Improving a nanobody against a bacterial sigma-70 region 4 protein

The target is an RNA polymerase sigma-70 region 4 domain-containing protein from a Pseudobdellovibrionaceae bacterium, possibly just one domain of it.

Target sequence: MKSTILKKAAEHLPMRNEDQEKDLRILYEIMPSLSDEGILAIYFRFWERLLIEDIARILGLSWGETDQLIENSIKELRNGFLKNKLSERLVAA

Starting nanobody (VHH), numbered sequentially rather than by an antibody scheme: DVQLVESGGGLVQAGGSLGLSCAASGTISMILNLGWYRQAPGKQREMVATSSITGRTNYADSAKGRFTISRDNAKNTVYLQMNSLKPEDTAVYYCNYFILLRRGTGEDYWGQGTQVTVSS

Co-folded model of the target and the binder:
């Protein structure tokens, strides 16, 4: 499941400028650290662009549980981006 | 295209048991959710049991403790074991697959339904 979703996400990358491409690479390094349901929620929300109600149905959760899962998953991704950007500054220095 | 075939319906006495199955065939991409729904005459179709993409199950209050959904992903088949049946369980039972068609679009597929009749 997890590897199949990550493979599909890589295959369906939208057109991006060069800075966005680098951020997407960091995203793919961080996503495996999310919970399986978190990965699925992020994938269906942002790659497949499904509504939260559809994602809730897919996961078997309530609307509110799904919304919270997405928010928490985004927070984890944001924290992962900060960590990777700090590492890039140290290497570039 | 996807085709769903239900089987296992019929007439059963109150307190009895009945097992339903639903086989999916055709071009099946990603199964997002699947389950069993039922519709009694003059009523809206209602959820009975569902199984999520991760295998999480949900049951209607009327089915909890009596009905069990299971799935065989290798055979693309979903099952509903119904125990302690009551006359109010009488309905046409439909299997449903929610399948990813394309970006932004999941699509529901429904079988033709199987009649379950519970006599007192």
């Amino acid at each position: 499941m997890k590897s199949t979703i990550l493979k599909k996400a890589a295959e369906h990358l939208p057109m991006r400028n060069e800075d966005q491409e680098k951020d997407l690479r960091i995203l793919y390094e961080i996503m495996p650290s999310l919970s399986d349901e978190g990965i699925l929620a992020i994938y269906f929300r942002f790659w497949e662009r499904l509504l939260i109600e559809d994602i809730a149905r897919i996961l078997g959760l309530s609307w509110g549980e799904t919304d919270q899962l997405i928010e928490n998953s985004i927070k984890e991704l944001r924290n992962g981006f900060l960590k990777n950007k700090l590492s890039e500054r140290l290497v570039a220095a | 295209d996807v085709q769903l075939v239900e089987s296992g319906g019929g007439l059963v006495q109150a307190g009895g048991s009945l097992g339903l199955s639903c086989a999916a065939s055709g071009t099946i991409s990603m199964i997002l959710n699947l389950g069993w729904y039922r519709q009694a005459p003059g009523k809206q179709r209602e959820m009975v049991a569902t199984s999520s993409i991760t295998g999480r199950t949900n049951y209607a209050d009327s089915a909890k403790g009596r009905f069990t959904i299971s799935r065989d992903n290798a055979k693309n088949t979903v099952y509903l074991q119904m125990n302690s049946l009551k006359p109010e369980d009488t309905a046409v039972y439909y299997c449903n697959y929610f399948i990813l068609l394309r970006r932004g679009t999941g699509e529901d597929y429904w079988g033709q339904g199987t009649q379950v009749t519970v006599s007192s």

Every structure here is computed, and every effect on binding is a prediction drawn from those models rather than a measurement.

Round 1. Changing Phe98 to Lys in the binder's CDR3 is expected to lower affinity. The phenylalanine rests against the target's Arg57 and Ile58, whereas lysine finds no stable partner. Some packing appears elsewhere, but the binder's Asn96 loses its hydrogen bond to Arg57, and its Ile53 loses touch with the target's Phe44. A positive side chain probably makes a poor substitute for nonpolar surface beside an arginine. The starting design remains the current lead.

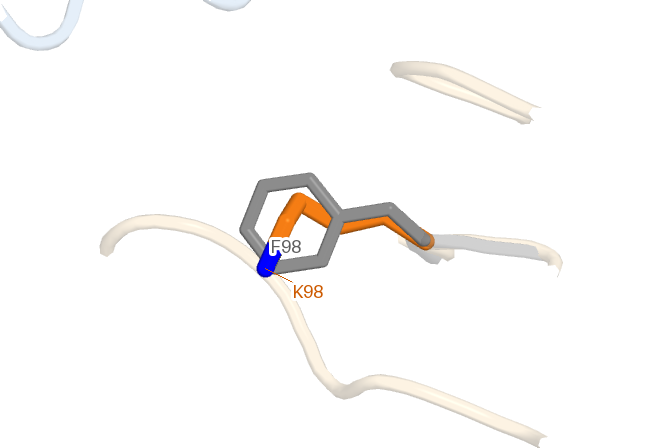
Phe98 to Lys, with the old binder overlaid on the new pose, the old side chain gray and the new one orange; target residues, blue in these close-ups, are too distant to be drawn here. In every panel, a dashed line is a polar contact in that particular model; only those that persist from model to model count as bonds in the text.

Round 2. If the binder takes on Asn96 to Phe, also in CDR3, its engagement with the target will likely be impaired. Asparagine hydrogen-bonds to the target's Arg57, while phenylalanine only grazes it. The ring has no oxygen to accept that bond and apparently offers too little packing in exchange. The change is dropped.

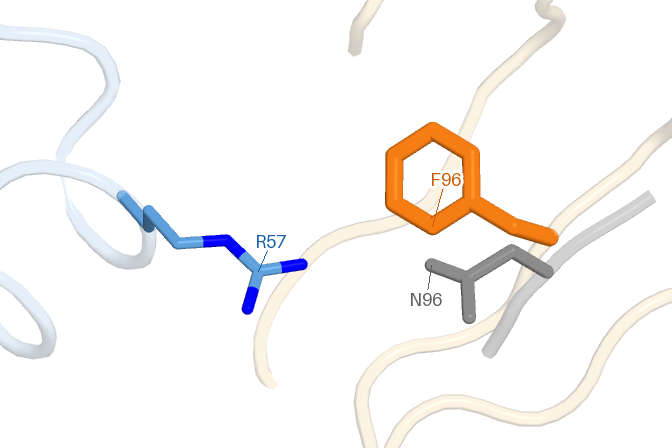
Asn96 to Phe, shown with the target's Arg57.

Round 3. Consider Asn33 to Asp in CDR1, which is predicted to worsen binding greatly. Asparagine lies against the target's Arg57 and hydrogen-bonds to its backbone; with aspartate, the binder cannot be placed reliably. A negative charge might look attractive near arginine, but aspartate lacks the amide NH2 that can donate to a backbone carbonyl, which may be what matters here. Asn33 stays.

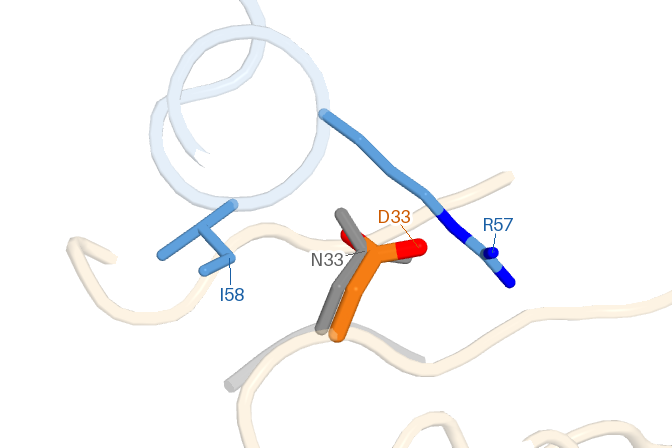
Asn33 to Asp, shown with the target's Arg57 and Ile58.

Round 4. For this binder, Arg56 to Ile in CDR2 together with Asp108 to Trp in CDR3 severely hinders modeled binding. In the current lead, Arg56 forms a salt bridge with the target's Glu37, hydrogen-bonds to the Leu59 backbone and lies across the loop residues Gly60 and Leu61. Asp108 forms a salt bridge with the target's Arg57. The variant has no trustworthy pose. Removing both charge pairs is a plausible cause, though the blame cannot be divided, and neither change is kept.

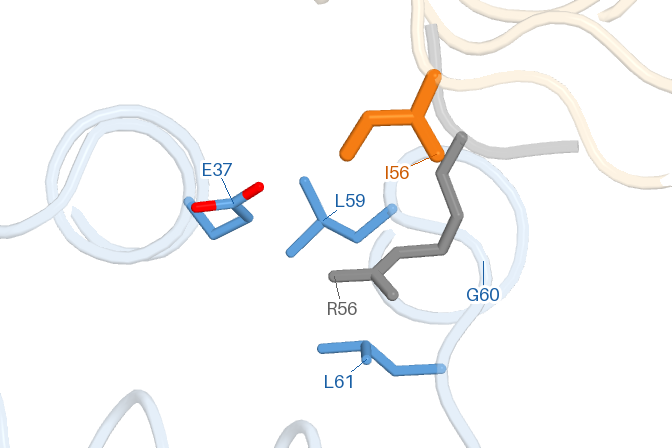
Arg56 to Ile, shown with the target's Glu37, Leu59, Gly60 and Leu61.

Round 5. If Phe98 to Leu and Leu100 to Arg are introduced in CDR3, the predicted verdict is improvement. Leu98 keeps nonpolar contact with the target's Arg57 but gives up Ile58. At position 100, simple packing against the target's Glu48 becomes a salt bridge. Meanwhile, the binder's Met30 shifts from the target's Ile5 and Lys8 to His12, and its Thr105 picks up the target's Asp54. The new charge pair suits an acidic neighbor, but neither change can take the credit alone. This variant becomes the current lead.

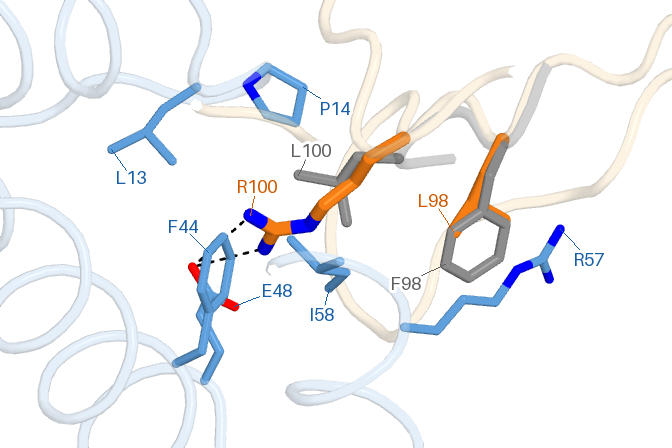
Phe98 to Leu and Leu100 to Arg, with the old binder overlaid on the new pose, near the target's Leu13, Pro14, Phe44, Glu48, Arg57 and Ile58.

Round 6. Changing the binder's Arg100 to Ile is expected to reduce affinity. The salt bridge to the target's Glu48 gives way to packing against Pro14, and the binder's Thr105 loses the target's Asp54. A branched, nonpolar side chain may fit poorly beside the glutamate, or may shift the loop. The current lead keeps its arginine.

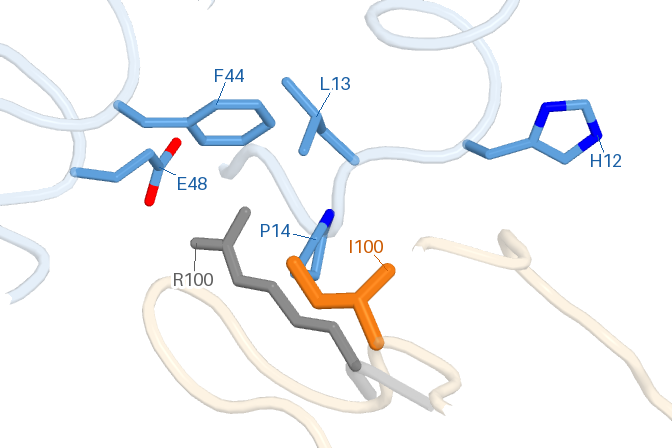
Arg100 to Ile, shown with the target's His12, Leu13, Pro14, Phe44 and Glu48.

Round 7. If the binder takes on Arg102 to Asp and Thr105 to Val in CDR3, its engagement will likely be preserved. Arg102 only brushes the target's Met15, and aspartate makes no lasting contact. Thr105 touches the target's Leu50 and Asp54, and the similarly shaped valine retains Asp54. Even a charge reversal seems tolerable at so peripheral a position. With no clear gain, the current lead stands.

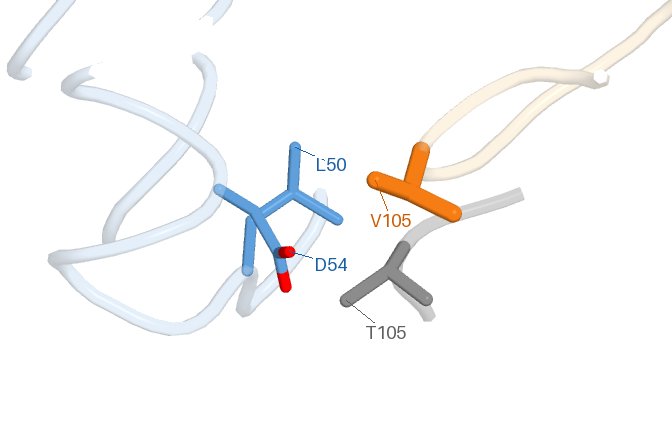
Thr105 to Val, shown with the target's Leu50 and Asp54.

Round 8. Consider Ser29 to Ala in CDR1 with Arg56 to Ala in CDR2, a pair predicted to worsen binding sharply. No dependable pose emerges. Ser29 has no consistent target contact to lose, whereas Arg56 supplies the salt bridge to the target's Glu37 and the packing on Gly60 and Leu61. Shortening the arginine is therefore the likelier cause, although it is not tested alone. Both changes are discarded.

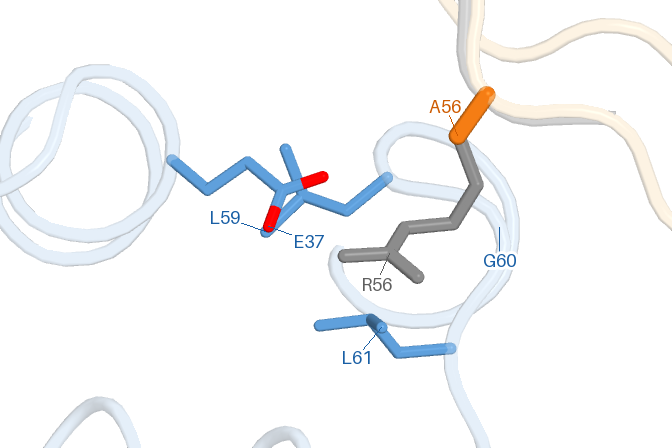
Arg56 to Ala, with the variant overlaid on the earlier design's pose, near the target's Glu37, Leu59, Gly60 and Leu61.

Round 9. For this binder, Asp108 to Tyr in CDR3 hinders predicted binding. Tyrosine both hydrogen-bonds to and leans on the target's Arg57, but the salt bridge is gone, and the binder's Asn96 and Leu98 lose their own contacts with that arginine. A small acid appears to suit this shared site better than a bulky ring. Asp108 is retained.

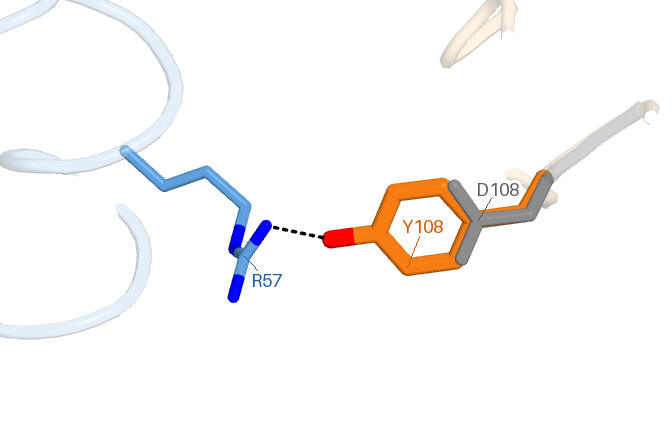
Asp108 to Tyr, with the old binder overlaid on the new pose, beside the target's Arg57.

Round 10. If Arg100 to Asn is introduced, the computed verdict is essentially no change. The salt bridge to the target's Glu48 disappears, and asparagine holds no regular contact. Added packing elsewhere, including the binder's Ile53 against the target's Met1 and Leu40, may compensate. The salt bridge thus looks dispensable, and isoleucine's predicted penalty in round 6 may owe more to its shape or nonpolar character than to the missing charge. The current lead is unchanged.

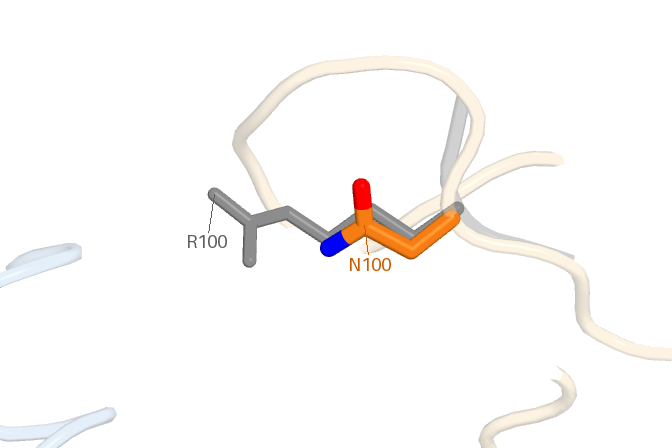
Arg100 to Asn, with the old binder overlaid on the new pose and no target residue near enough to be drawn.

Round 11. Changing Asn33 to Lys in the binder's CDR1 is expected to lower affinity steeply. The hydrogen bond to the backbone of the target's Arg57 is replaced by a glancing contact, and the binder's Asn96 loses its bond to Arg57 too. Lysine can donate hydrogen bonds, but it is long and shares arginine's charge. Taken with round 3, this suggests a site suited to a short, neutral amide. The change is not kept.

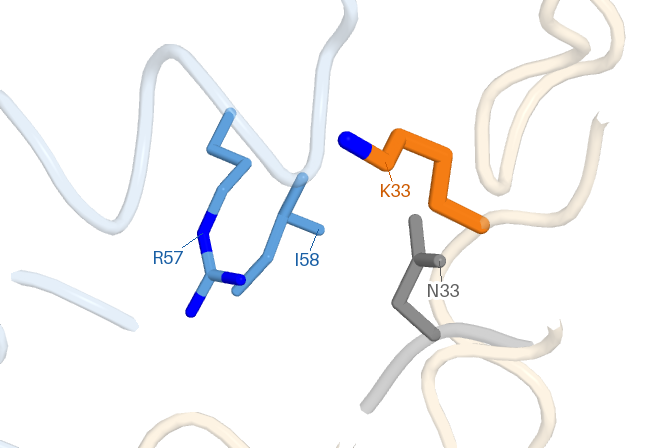
Asn33 to Lys, shown with the target's Arg57 and Ile58.

Round 12. If the binder takes on Ser52 to Pro in CDR2 and Leu101 to Ile in CDR3, its engagement will likely be badly impaired. Ser52 sits against the target's Leu59 and hydrogen-bonds to its backbone, while Leu101 has no persistent contact. The variant yields no credible pose. Proline is the stronger suspect, since it lacks the hydroxyl and constrains the loop, but the pair does not establish this. Neither change goes forward.

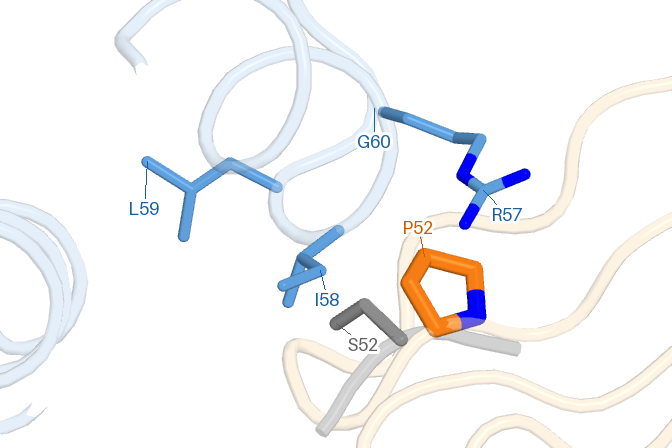
Ser52 to Pro, shown with the target's Arg57, Ile58, Leu59 and Gly60.

Round 13. Consider Arg56 to Ser in CDR2 with Gly104 to Arg in CDR3, which is predicted to make binding much worse. Again the binder's placement is unreliable. Serine has neither the charge nor the reach of Arg56 for the target's Glu37. Gly104 skims the target's Glu48 and Leu50, and a large side chain there could disturb the loop. Every variant lacking Arg56 has fared very poorly, though always alongside a second change. The current lead stays.

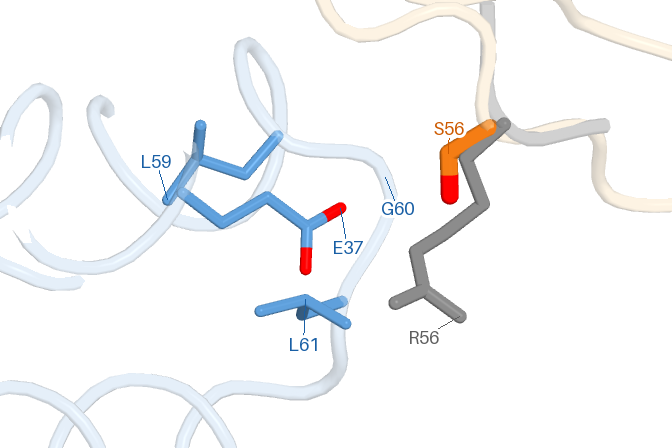
Arg56 to Ser, with the variant overlaid on the earlier design's pose, near the target's Glu37, Leu59, Gly60 and Leu61.

Round 14. For this binder, Leu98 to Ser in CDR3 strongly hinders predicted binding. Packing against the target's Arg57 is exchanged for a hydrogen bond to it, evidently a poor trade. Together with the lysine of round 1, this suggests that position 98 needs nonpolar bulk, perhaps to cover the hydrocarbon part of the arginine. Leu98 remains.

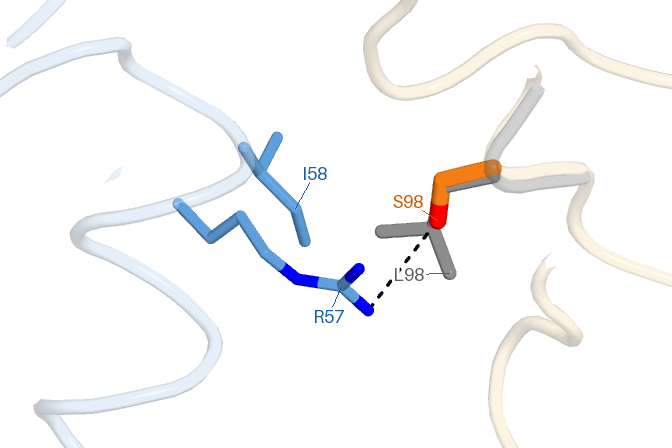
Leu98 to Ser, shown with the target's Arg57 and Ile58.

Round 15. If Gly106 to Ile is introduced in CDR3, the modeled verdict is improvement. Glycine makes no stable contact, whereas isoleucine settles against the target's Leu50 and Asp54. The binder's Thr105 gives up Asp54, and its Asn33 gains packing on the target's Arg57. The new side chain probably helps by covering Leu50, and may also stiffen the loop. This variant becomes the current lead.

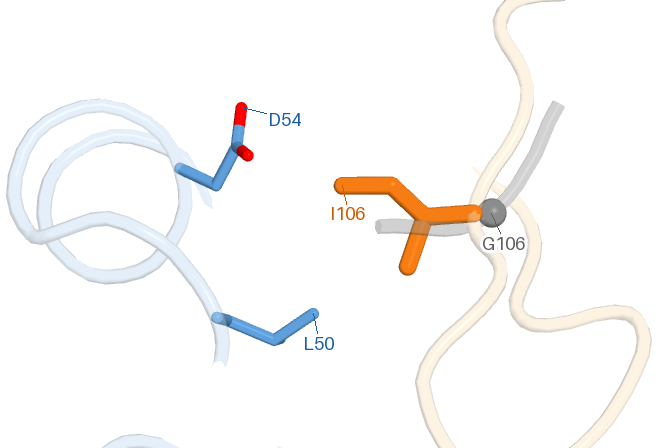
Gly106 to Ile, shown with the target's Leu50 and Asp54.

Round 16. Changing Arg103 to Leu in the binder's CDR3 is expected to weaken affinity. Arginine lies along the target's Gln20 and Glu48, but leucine keeps neither contact, and the binder's Ile106 slips off the target's Asp54. A long side chain with a charged tip seems better matched to this polar patch. The change is dropped.

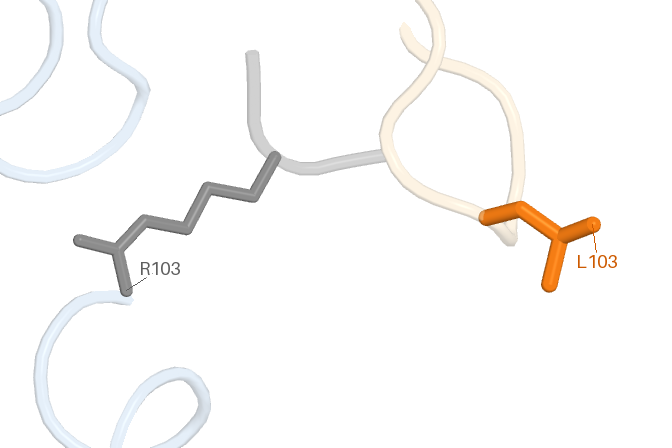
Arg103 to Leu, with the old binder overlaid on the new pose and no target residue within drawing distance.

The best design overall is the one from round 15, carrying Phe98 to Leu, Leu100 to Arg and Gly106 to Ile. It is predicted to bind far better than the starting nanobody, with moderate confidence in the modeled interface.

Final sequence: DVQLVESGGGLVQAGGSLGLSCAASGTISMILNLGWYRQAPGKQREMVATSSITGRTNYADSAKGRFTISRDNAKNTVYLQMNSLKPEDTAVYYCNYLIRLRRGTIEDYWGQGTQVTVSS

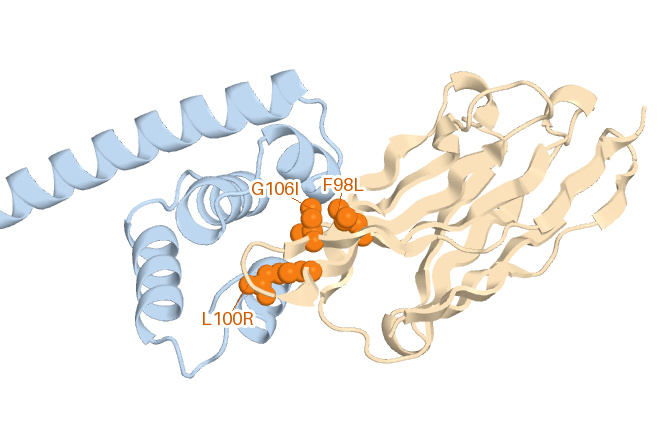
The whole final complex, with the target pale blue, the binder pale orange and the side chains that differ from the start as orange spheres.

The predictions favor a binder that surrounds the target's Arg57 with complementary chemistry: a neutral amide at binder position 33 for its backbone, nonpolar bulk at 98 and a small acid at 108. Asparagine is also preferred to phenylalanine at 96. In CDR2, they favor keeping Arg56 paired with the target's Glu37 and Ser52 against the Leu59 backbone, although both inferences rest on double changes. The binder's Leu32 and Ile53, never varied, cover the target's Phe44 and Ile58, and its Asn58 bonds to the backbone of the target's Gly60.

Along the rest of CDR3, the models favor isoleucine at 106 against the target's Leu50 and Asp54, arginine at 103 beside Gln20 and Glu48, and a polar residue, arginine or asparagine, at 100. Binder positions 102 and 105 appear more forgiving. The predictions argue against a charge at 33, polar side chains at 98, aromatic rings at 96 or 108, isoleucine at 100, leucine at 103 and, less certainly, proline at 52 or any loss of Arg56.